# Nanobody design against a Wenyingzhuangia putative sigma-54 modulation protein

This site posed a mixed chemical problem: a binder had to pair with a strand's backbone, cover hydrophobic side chains and accommodate acidic ones along a helix. The target was a putative sigma-54 modulation protein from Wenyingzhuangia, possibly just one domain of it. All complexes were modeled, and the binding outcomes drawn from them are predictions.

Target: MEINFEYPNVSASDRLEAYAIEKLKNLDVKYNFLINADVYFKKENTTSDKTGAICGIRIHGNGVTFFAEASKDNFENAVLEVIKELEPQLKKKKSKLASH

Starting nanobody: QVQLQESGGGLVQAGGSLRLSCAASGSLDRIKVLGWYRQAPGKEREFVAGIIGNSVTIYADSVKGRFTISRDNDTVYLQMNSLKPEDTAVYYCAAAESYGLRKAEYINYWGQGTQVTVSS

The two are predicted to dock like this:
Amino acid sequence: MEINFEYPNVSASDRLEAYAIEKLKNLDVKYNFLINADVYFKKENTTSDKTGAICGIRIHGNGVTFFAEASKDNFENAVLEVIKELEPQLKKKKSKLASH
Amino acid sequence: QVQLQESGGGLVQAGGSLRLSCAASGSLDRIKVLGWYRQAPGKEREFVAGIIGNSVTIYADSVKGRFTISRDNDTVYLQMNSLKPEDTAVYYCAAAESYGLRKAEYINYWGQGTQVTVSS
Repeated sequence: MEINFEYPNVSASDRLEAYAIEKLKNLDVKYNFLINADVYFKKENTTSDKTGAICGIRIHGNGVTFFAEASKDNFENAVLEVIKELEPQLKKKKSKLASH
Repeated sequence: QVQLQESGGGLVQAGGSLRLSCAASGSLDRIKVLGWYRQAPGKEREFVAGIIGNSVTIYADSVKGRFTISRDNDTVYLQMNSLKPEDTAVYYCAAAESYGLRKAEYINYWGQGTQVTVSS
């Protein structure tokens, strides 16, 4: 799958991209119908130090779009949460394709 | 202990196409990313495209929709379409032992480079 990164209101981070690429490569290995992934990182002003680092991932594959977004205390934790939320969606699609 | 050998560079008119090849050899077990950088005269090396495994790809914004990276075993290809004079550079095959690919400092192995010249 082709990965694209976007940083609407934060500076790009090569370390953060490497982290996200590793997690998405692991999904690509499990789910062979993925075409592309759009990953964005943004910061939201909050009064909590437990949130505000936002990651969203949109994955397109087999004519379907899969999406999750999370706000966490840092971007790496936001990536992990988004991956955790995407995997049930991808598993469900894979099961439908296998059972057709 | 990784060797990278580029081929396929040359002179082409604007709007034309070229296909670059990179043969990778040696101890590839630790290589996570293969890709292409380029360097125009007087500029720093810049990221062009990367491939992770056989299927996960990333492109610089300046080449999206025009360039396609692909891999067949230990050979990596860069199909360059709709070439512009701004694409004139020495193109380097690159290999990284980490998933960091957008900065030259993350690259562990470089090829010798192949010249691509796009005339108007």

Numbering is sequential along each chain, not by an antibody scheme. The nanobody's CDR2 lay along the target's strand, Met1 to Phe5, and reached the helical face spanning Asp14 to Asp28, where CDR3 also sat. Each trial mutated the best design so far and was compared with it. Residues belong to the nanobody unless marked as the target's.

## Trial 1: Ser55 to Tyr, Tyr59 to Leu

In CDR2, Ser55 hydrogen-bonded to the target's Met1 backbone and Asp28, while Tyr59 lay against target Glu2. Predicted affinity fell sharply, and no reliable complex emerged. Tyrosine may have fitted poorly beside the acid, or leucine may have been a poor substitute for the ring.

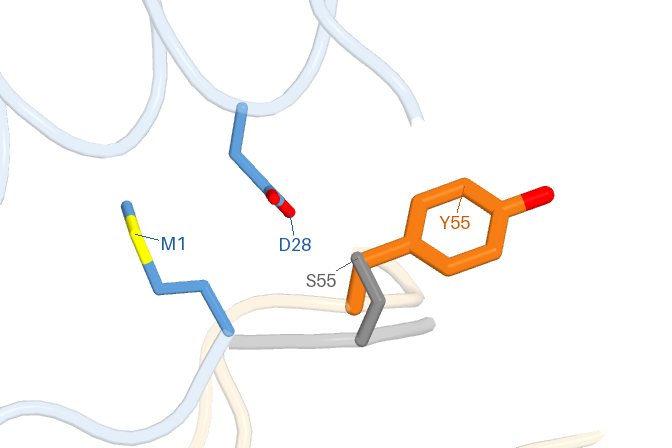
Ser55 to Tyr near target Met1 and Asp28, with the old side chain gray, the new one orange and target residues blue. These views use one predicted model apiece and draw its polar contacts as dashes; only those that persist from model to model count as bonds in the text.

## Trial 2: Ile52 to Val, Lys103 to Arg

Ile52 in CDR2 touched target Ile21, and Lys103 in CDR3 formed a salt bridge with target Asp14. Predicted affinity rose, making this the best design so far. Val52 met target Lys25 instead, Arg103 kept the bridge, and Ile58 lost contact with target Ile3. These shifts did not clearly explain the gain.

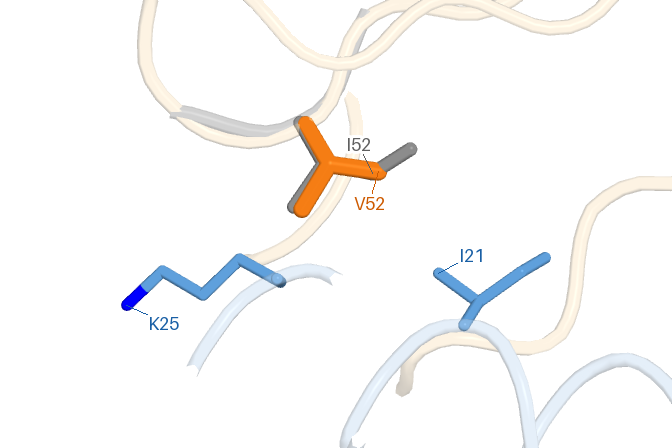
Ile52 to Val near target Ile21 and Lys25.

## Trial 3: Arg30 to Ser, Lys32 to Leu

Neither CDR1 residue touched the target consistently. Predicted affinity was essentially unchanged, and the pair was not kept. The replacements also stayed clear, suggesting these charges mattered little.

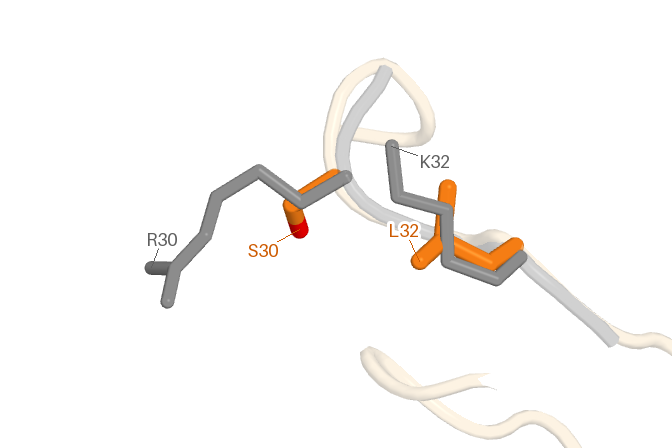
Arg30 to Ser and Lys32 to Leu, with no target residue close enough to draw.

## Trial 4: Tyr99 to Asp, Tyr106 to Arg

In CDR3, Tyr99 covered target Ala18, Ile21 and Glu22, and Tyr106 rested on target Asp14. Predicted affinity was far lower, with no dependable placement. Aspartate may have stripped hydrophobic cover while repelling the glutamate, though arginine could share the blame.

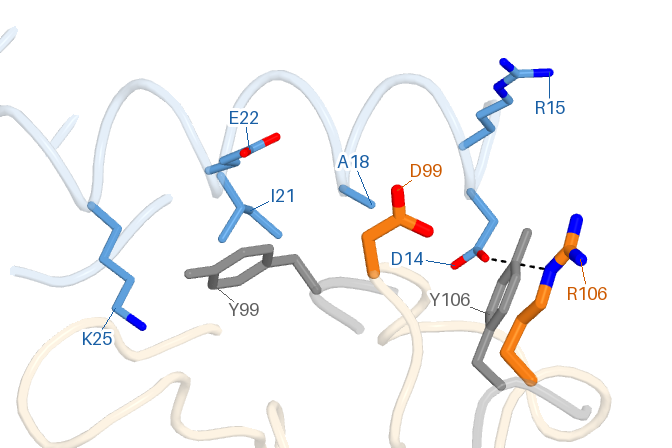
Tyr99 to Asp and Tyr106 to Arg near target Asp14, Ala18, Ile21 and Glu22.

## Trial 5: Tyr99 to Val, Arg102 to Trp

Tyr99 lay across the helix, and Arg102 in CDR3 formed a salt bridge with target Glu17. A large drop in predicted affinity followed, and the docking became uncertain. Valine offered less surface, and tryptophan no positive charge.

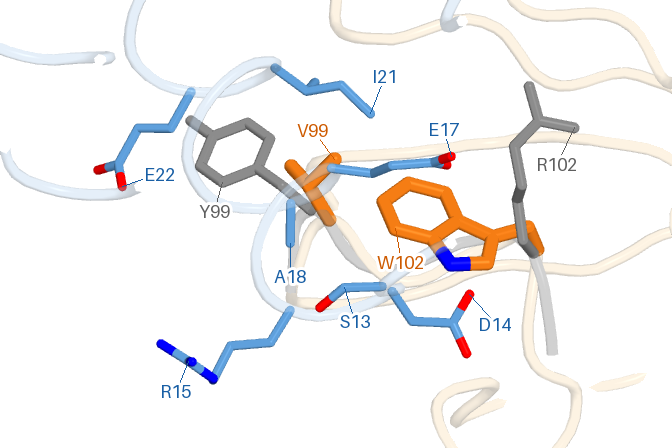
Tyr99 to Val and Arg102 to Trp, overlaid on the earlier pose, near target Glu17, Ala18 and Ile21.

## Trial 6: Val56 to Ala, Tyr59 to Ile

Val56 in CDR2 nestled among target Ile3, Lys25 and Asp28, and Tyr59 touched target Glu2. Predicted affinity dropped steeply, without a credible complex. Alanine may have left a gap between strand and helix, compounding the loss of the ring.

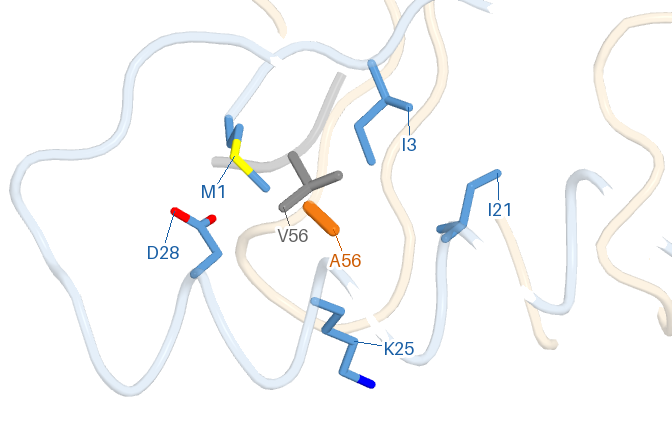
Val56 to Ala near target Ile3, Lys25 and Asp28.

## Trial 7: Tyr59 to Asp, Arg102 to Leu

The old residues met the target's Glu2 and Glu17, respectively. The variant had much lower predicted affinity and no settled position. Both mutations made the nanobody more negative, which probably suited these acidic neighbors poorly.

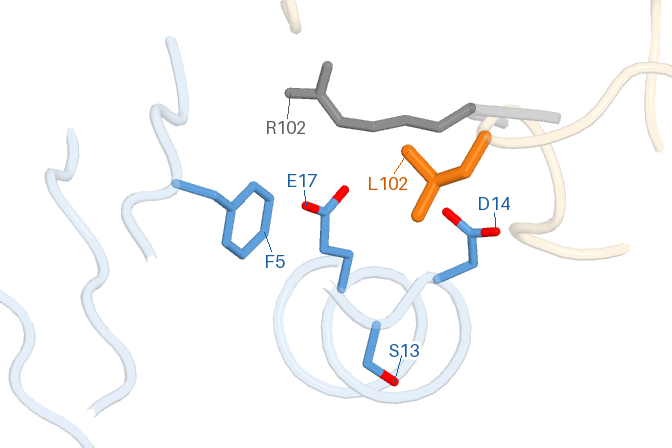
Arg102 to Leu, overlaid on the earlier pose, near target Asp14 and Glu17.

## Trial 8: Ser55 to Thr, Arg103 to Ser

Ser55 bonded to target Met1 and Asp28, and Arg103 paired with target Asp14. Predicted affinity held level, and neither mutation was adopted. Thr55 kept both bonds, while Ser103 hydrogen-bonded to target Asp14, so charge at 103 appeared dispensable.

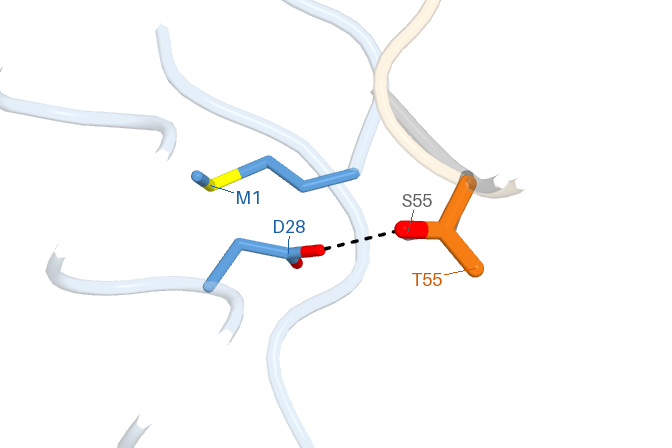
Ser55 to Thr near target Met1 and Asp28.

## Trial 9: Arg30 to Ser, Gly100 to Leu

Arg30 lay away from the interface, and Gly100 in CDR3 only grazed target Ala18. Predicted affinity was far higher, and this became the best design so far. Leu100 covered target Asp14, Arg15 and Ala18. Arg103 lost its bridge to target Asp14, but Arg102 now touched that residue and Tyr106 hydrogen-bonded to it. Since Ser30 made no lasting contact, leucine filling space over the helix was the likelier cause, though it was not tested alone.

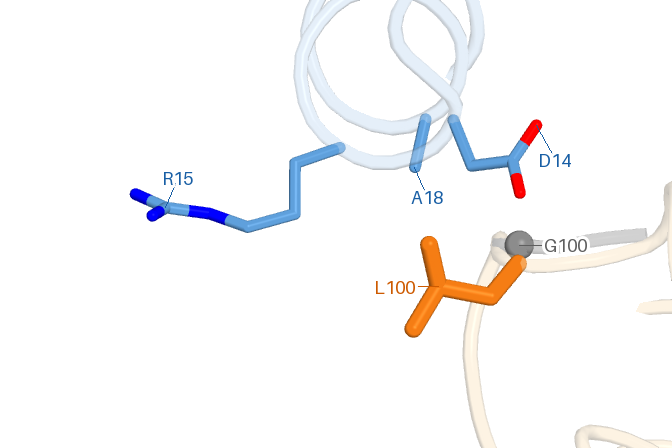
Gly100 to Leu near target Asp14, Arg15 and Ala18.

## Trial 10: Val56 to Asn, Tyr99 to Asn

Val56 sat between the target's strand and helix, and Tyr99 now covered target Ala18 and Glu22. Predicted affinity plunged, and the complex could not be placed reliably. Polar amides were probably poor replacements for hydrophobic surface.

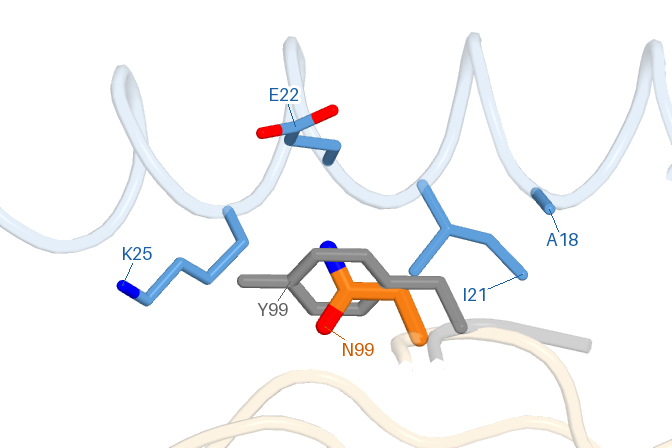
Tyr99 to Asn, overlaid on the earlier pose, near target Ala18, Ile21 and Glu22.

## Trial 11: Leu100 to Val, Tyr106 to Ser

Leu100 spanned target Asp14, Arg15 and Ala18, and Tyr106 bonded to the same aspartate. Predicted affinity was lower. Val100 reached only target Asp14, which Ser106 and Arg102 no longer touched, although Arg103 regained its bridge. The shorter side chains apparently covered too little helix.

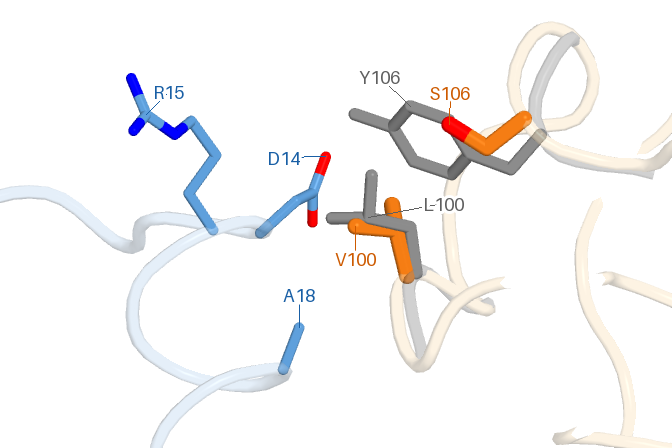
Leu100 to Val and Tyr106 to Ser near target Asp14, Arg15 and Ala18.

## Trial 12: Tyr99 to Gly, Leu100 to Gly

Together these residues covered the target's helix from Asp14 to Glu22. The loss in predicted affinity was large, and no trustworthy arrangement remained. Glycines removed that cover and probably loosened the loop.

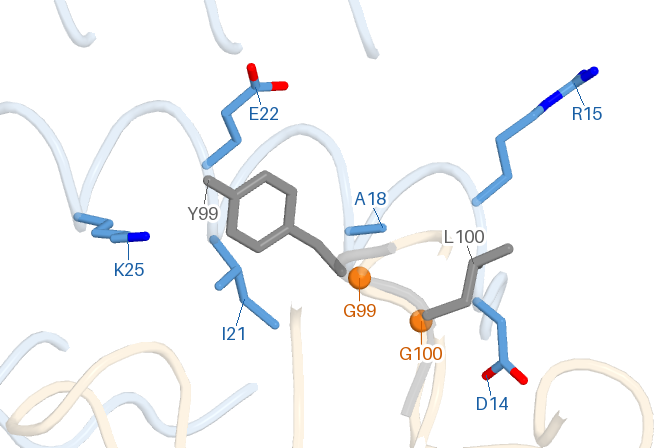
Tyr99 to Gly and Leu100 to Gly near target Asp14, Arg15, Ala18 and Glu22.

## Trial 13: Ser30 to Arg, Leu101 to Phe

Ser30 stood apart from the target, and Leu101 in CDR3 just brushed target Ile21. Predicted affinity declined. Arg30 stayed clear, while Phe101 and Val52 both met target Ile21, and Arg103 displaced Arg102 at target Asp14. The ring may have nudged the loop out of its better fit.

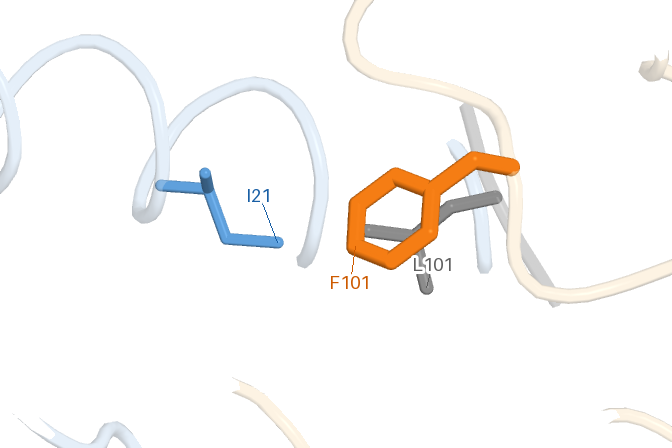
Leu101 to Phe near target Ile21.

## Trial 14: Tyr99 to Ser, Tyr106 to Ile

Tyr99 lay over target Ala18 and Glu22, and Tyr106 hydrogen-bonded to target Asp14. Predicted affinity came out far lower, with the binding mode unresolved. Serine's short reach and isoleucine's lack of a hydroxyl were both plausible causes.

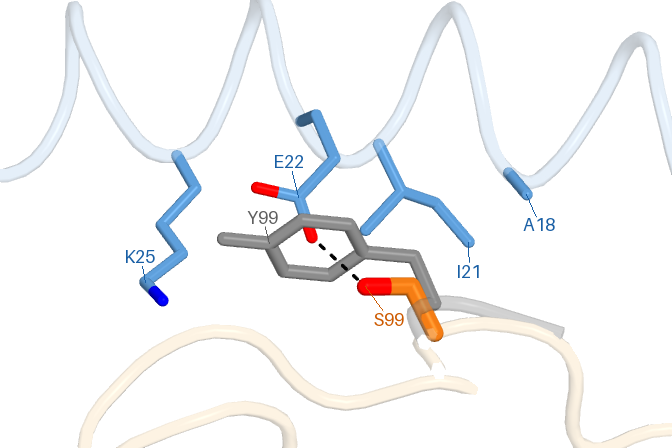
Tyr99 to Ser near target Ala18, Ile21 and Glu22.

## Trial 15: Tyr59 to His, Leu101 to Phe

Tyr59 rested on target Glu2, and Leu101 skimmed target Ile21. The pair lowered predicted affinity. His59 hydrogen-bonded to target Glu2, while Phe101 met target Ile21 with the same neighboring shifts as in trial 13. That repetition cast suspicion on phenylalanine and left histidine's effect unclear.

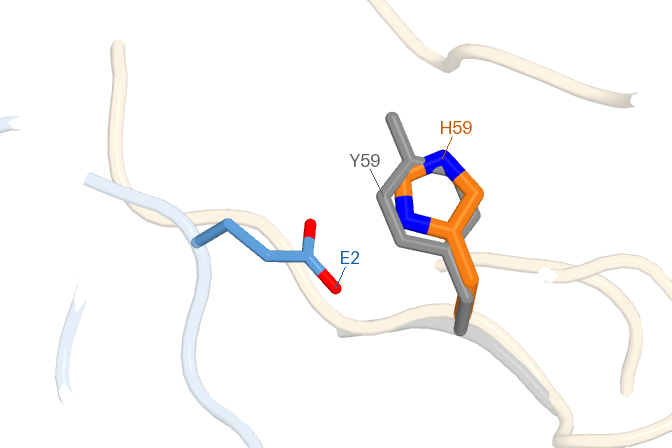
Tyr59 to His near target Glu2.

## Trial 16: Ser55 to Leu, Arg102 to Val

Ser55 bonded to target Met1 and Asp28, while Arg102 touched target Asp14 and paired with target Glu17. Predicted affinity sank a long way, and the model found no convincing placement. Hydrocarbon side chains presumably left the acids without polar partners.

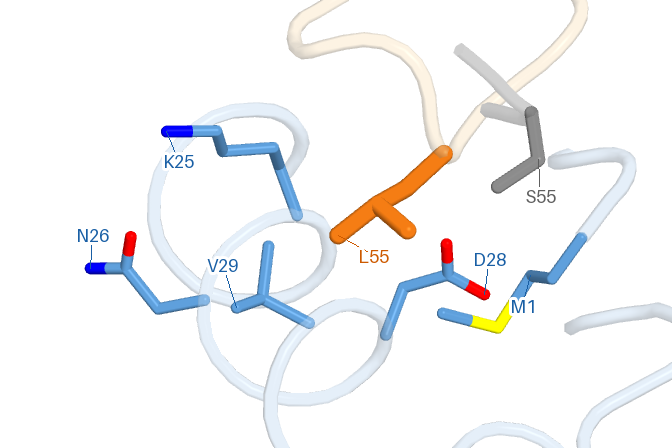
Ser55 to Leu, overlaid on the earlier pose, near target Met1, Lys25 and Asp28.

## Trial 17: Ser55 to Lys, Arg102 to Lys

Ser55 again started with bonds to target Met1 and Asp28, and Arg102 with contacts to target Asp14 and Glu17. Predicted affinity stayed about the same, so the best design so far stood. Lys55 kept the backbone bond and formed a salt bridge with target Asp28, while Lys102 bridged to target Glu17. Compared with trial 16, this suggested that complementing the acids mattered more than exact shape.

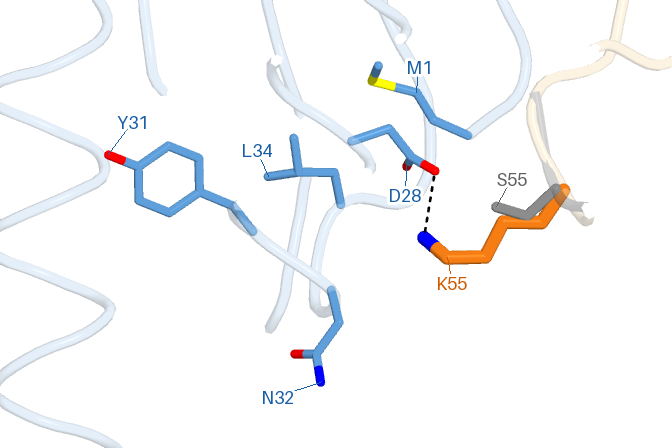
Ser55 to Lys near target Met1 and Asp28.

## Trial 18: Tyr99 to Phe, Arg103 to Tyr

Tyr99 covered target Ala18 and Glu22, while Arg103 hardly reached target Asp14. Predicted affinity was much lower. Phe99 kept both contacts, and Tyr103 settled against target Asp14 as Arg102 left it. The missing hydroxyl or crowding by the new ring might have mattered, but the contacts did not explain so large a loss.

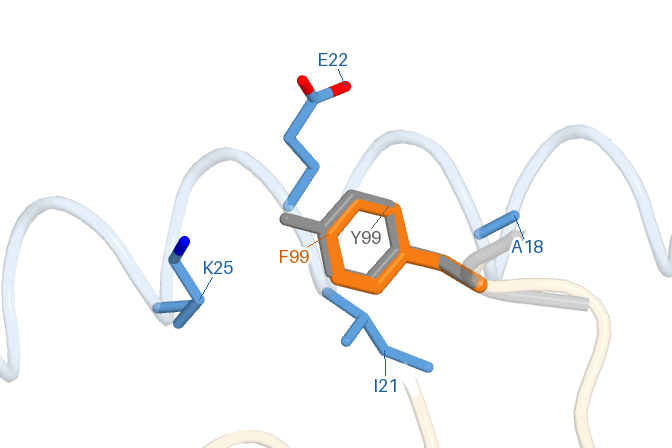
Tyr99 to Phe near target Ala18, Ile21 and Glu22.

## Trial 19: Tyr99 to Val, Tyr106 to Phe

Tyr99 touched target Ala18 and Glu22, and Tyr106 bonded to target Asp14. Predicted affinity fell heavily. Val99 kept those contacts and, like Val52, reached target Ile21. Phe106 still touched target Asp14 but lost the hydrogen bond, and Arg103 again displaced Arg102 there. Added contacts apparently could not make up for the tyrosines.

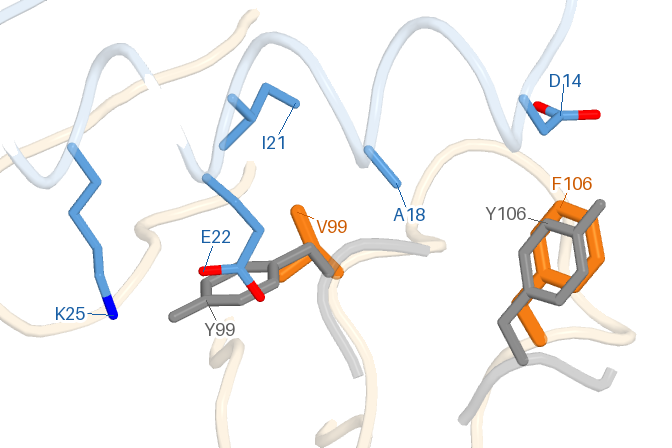
Tyr99 to Val and Tyr106 to Phe near target Asp14, Ala18, Ile21 and Glu22.

## The final design

The best design overall came from trial 9 and carried Arg30 to Ser, Ile52 to Val, Gly100 to Leu and Lys103 to Arg. Its interface was confidently modeled, and its predicted affinity was far higher than the starting nanobody's.

Final nanobody: QVQLQESGGGLVQAGGSLRLSCAASGSLDSIKVLGWYRQAPGKEREFVAGIVGNSVTIYADSVKGRFTISRDNDTVYLQMNSLKPEDTAVYYCAAAESYLLRRAEYINYWGQGTQVTVSS

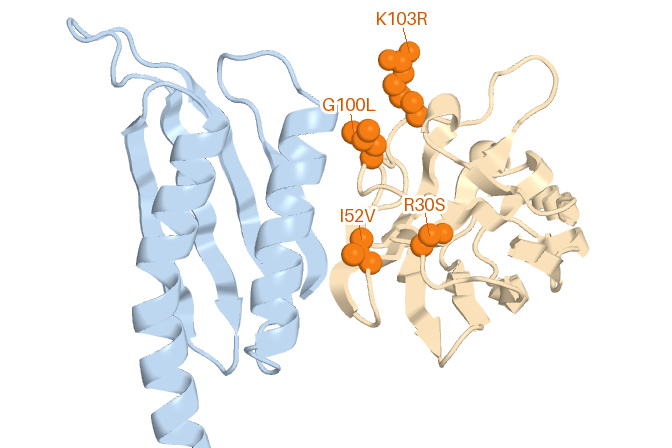
The final complex, with the target pale blue, the nanobody pale orange and the side chains that differ from the start as orange spheres.

## What the predictions favored

Mutations came in pairs, so these preferences are inferences. Along the target's strand, the predictions favored backbone pairing through residues 55 and 57, hydrophobic Val56 against target Ile3, and Tyr59 over target Glu2. Framework Lys64, bonded to target Asn4, and Ile58, against target Ile21, were never varied. Position 55 accepted serine, threonine or lysine as partners for target Asp28.

On the helix, they favored leucine at 100 over target Ala18, a positive charge at 102 for target Glu17, and Tyr106 bonding to target Asp14. Every variant lacking Tyr99 had far lower predicted affinity. Positions 30 and 32 appeared permissive, and 103 tolerated serine when tested before Leu100 was added.

The predictions argued against replacing the interface tyrosines, shrinking residues 56 or 100, putting hydrophobic side chains at 55 or 102, and adding rings at 101 or 103.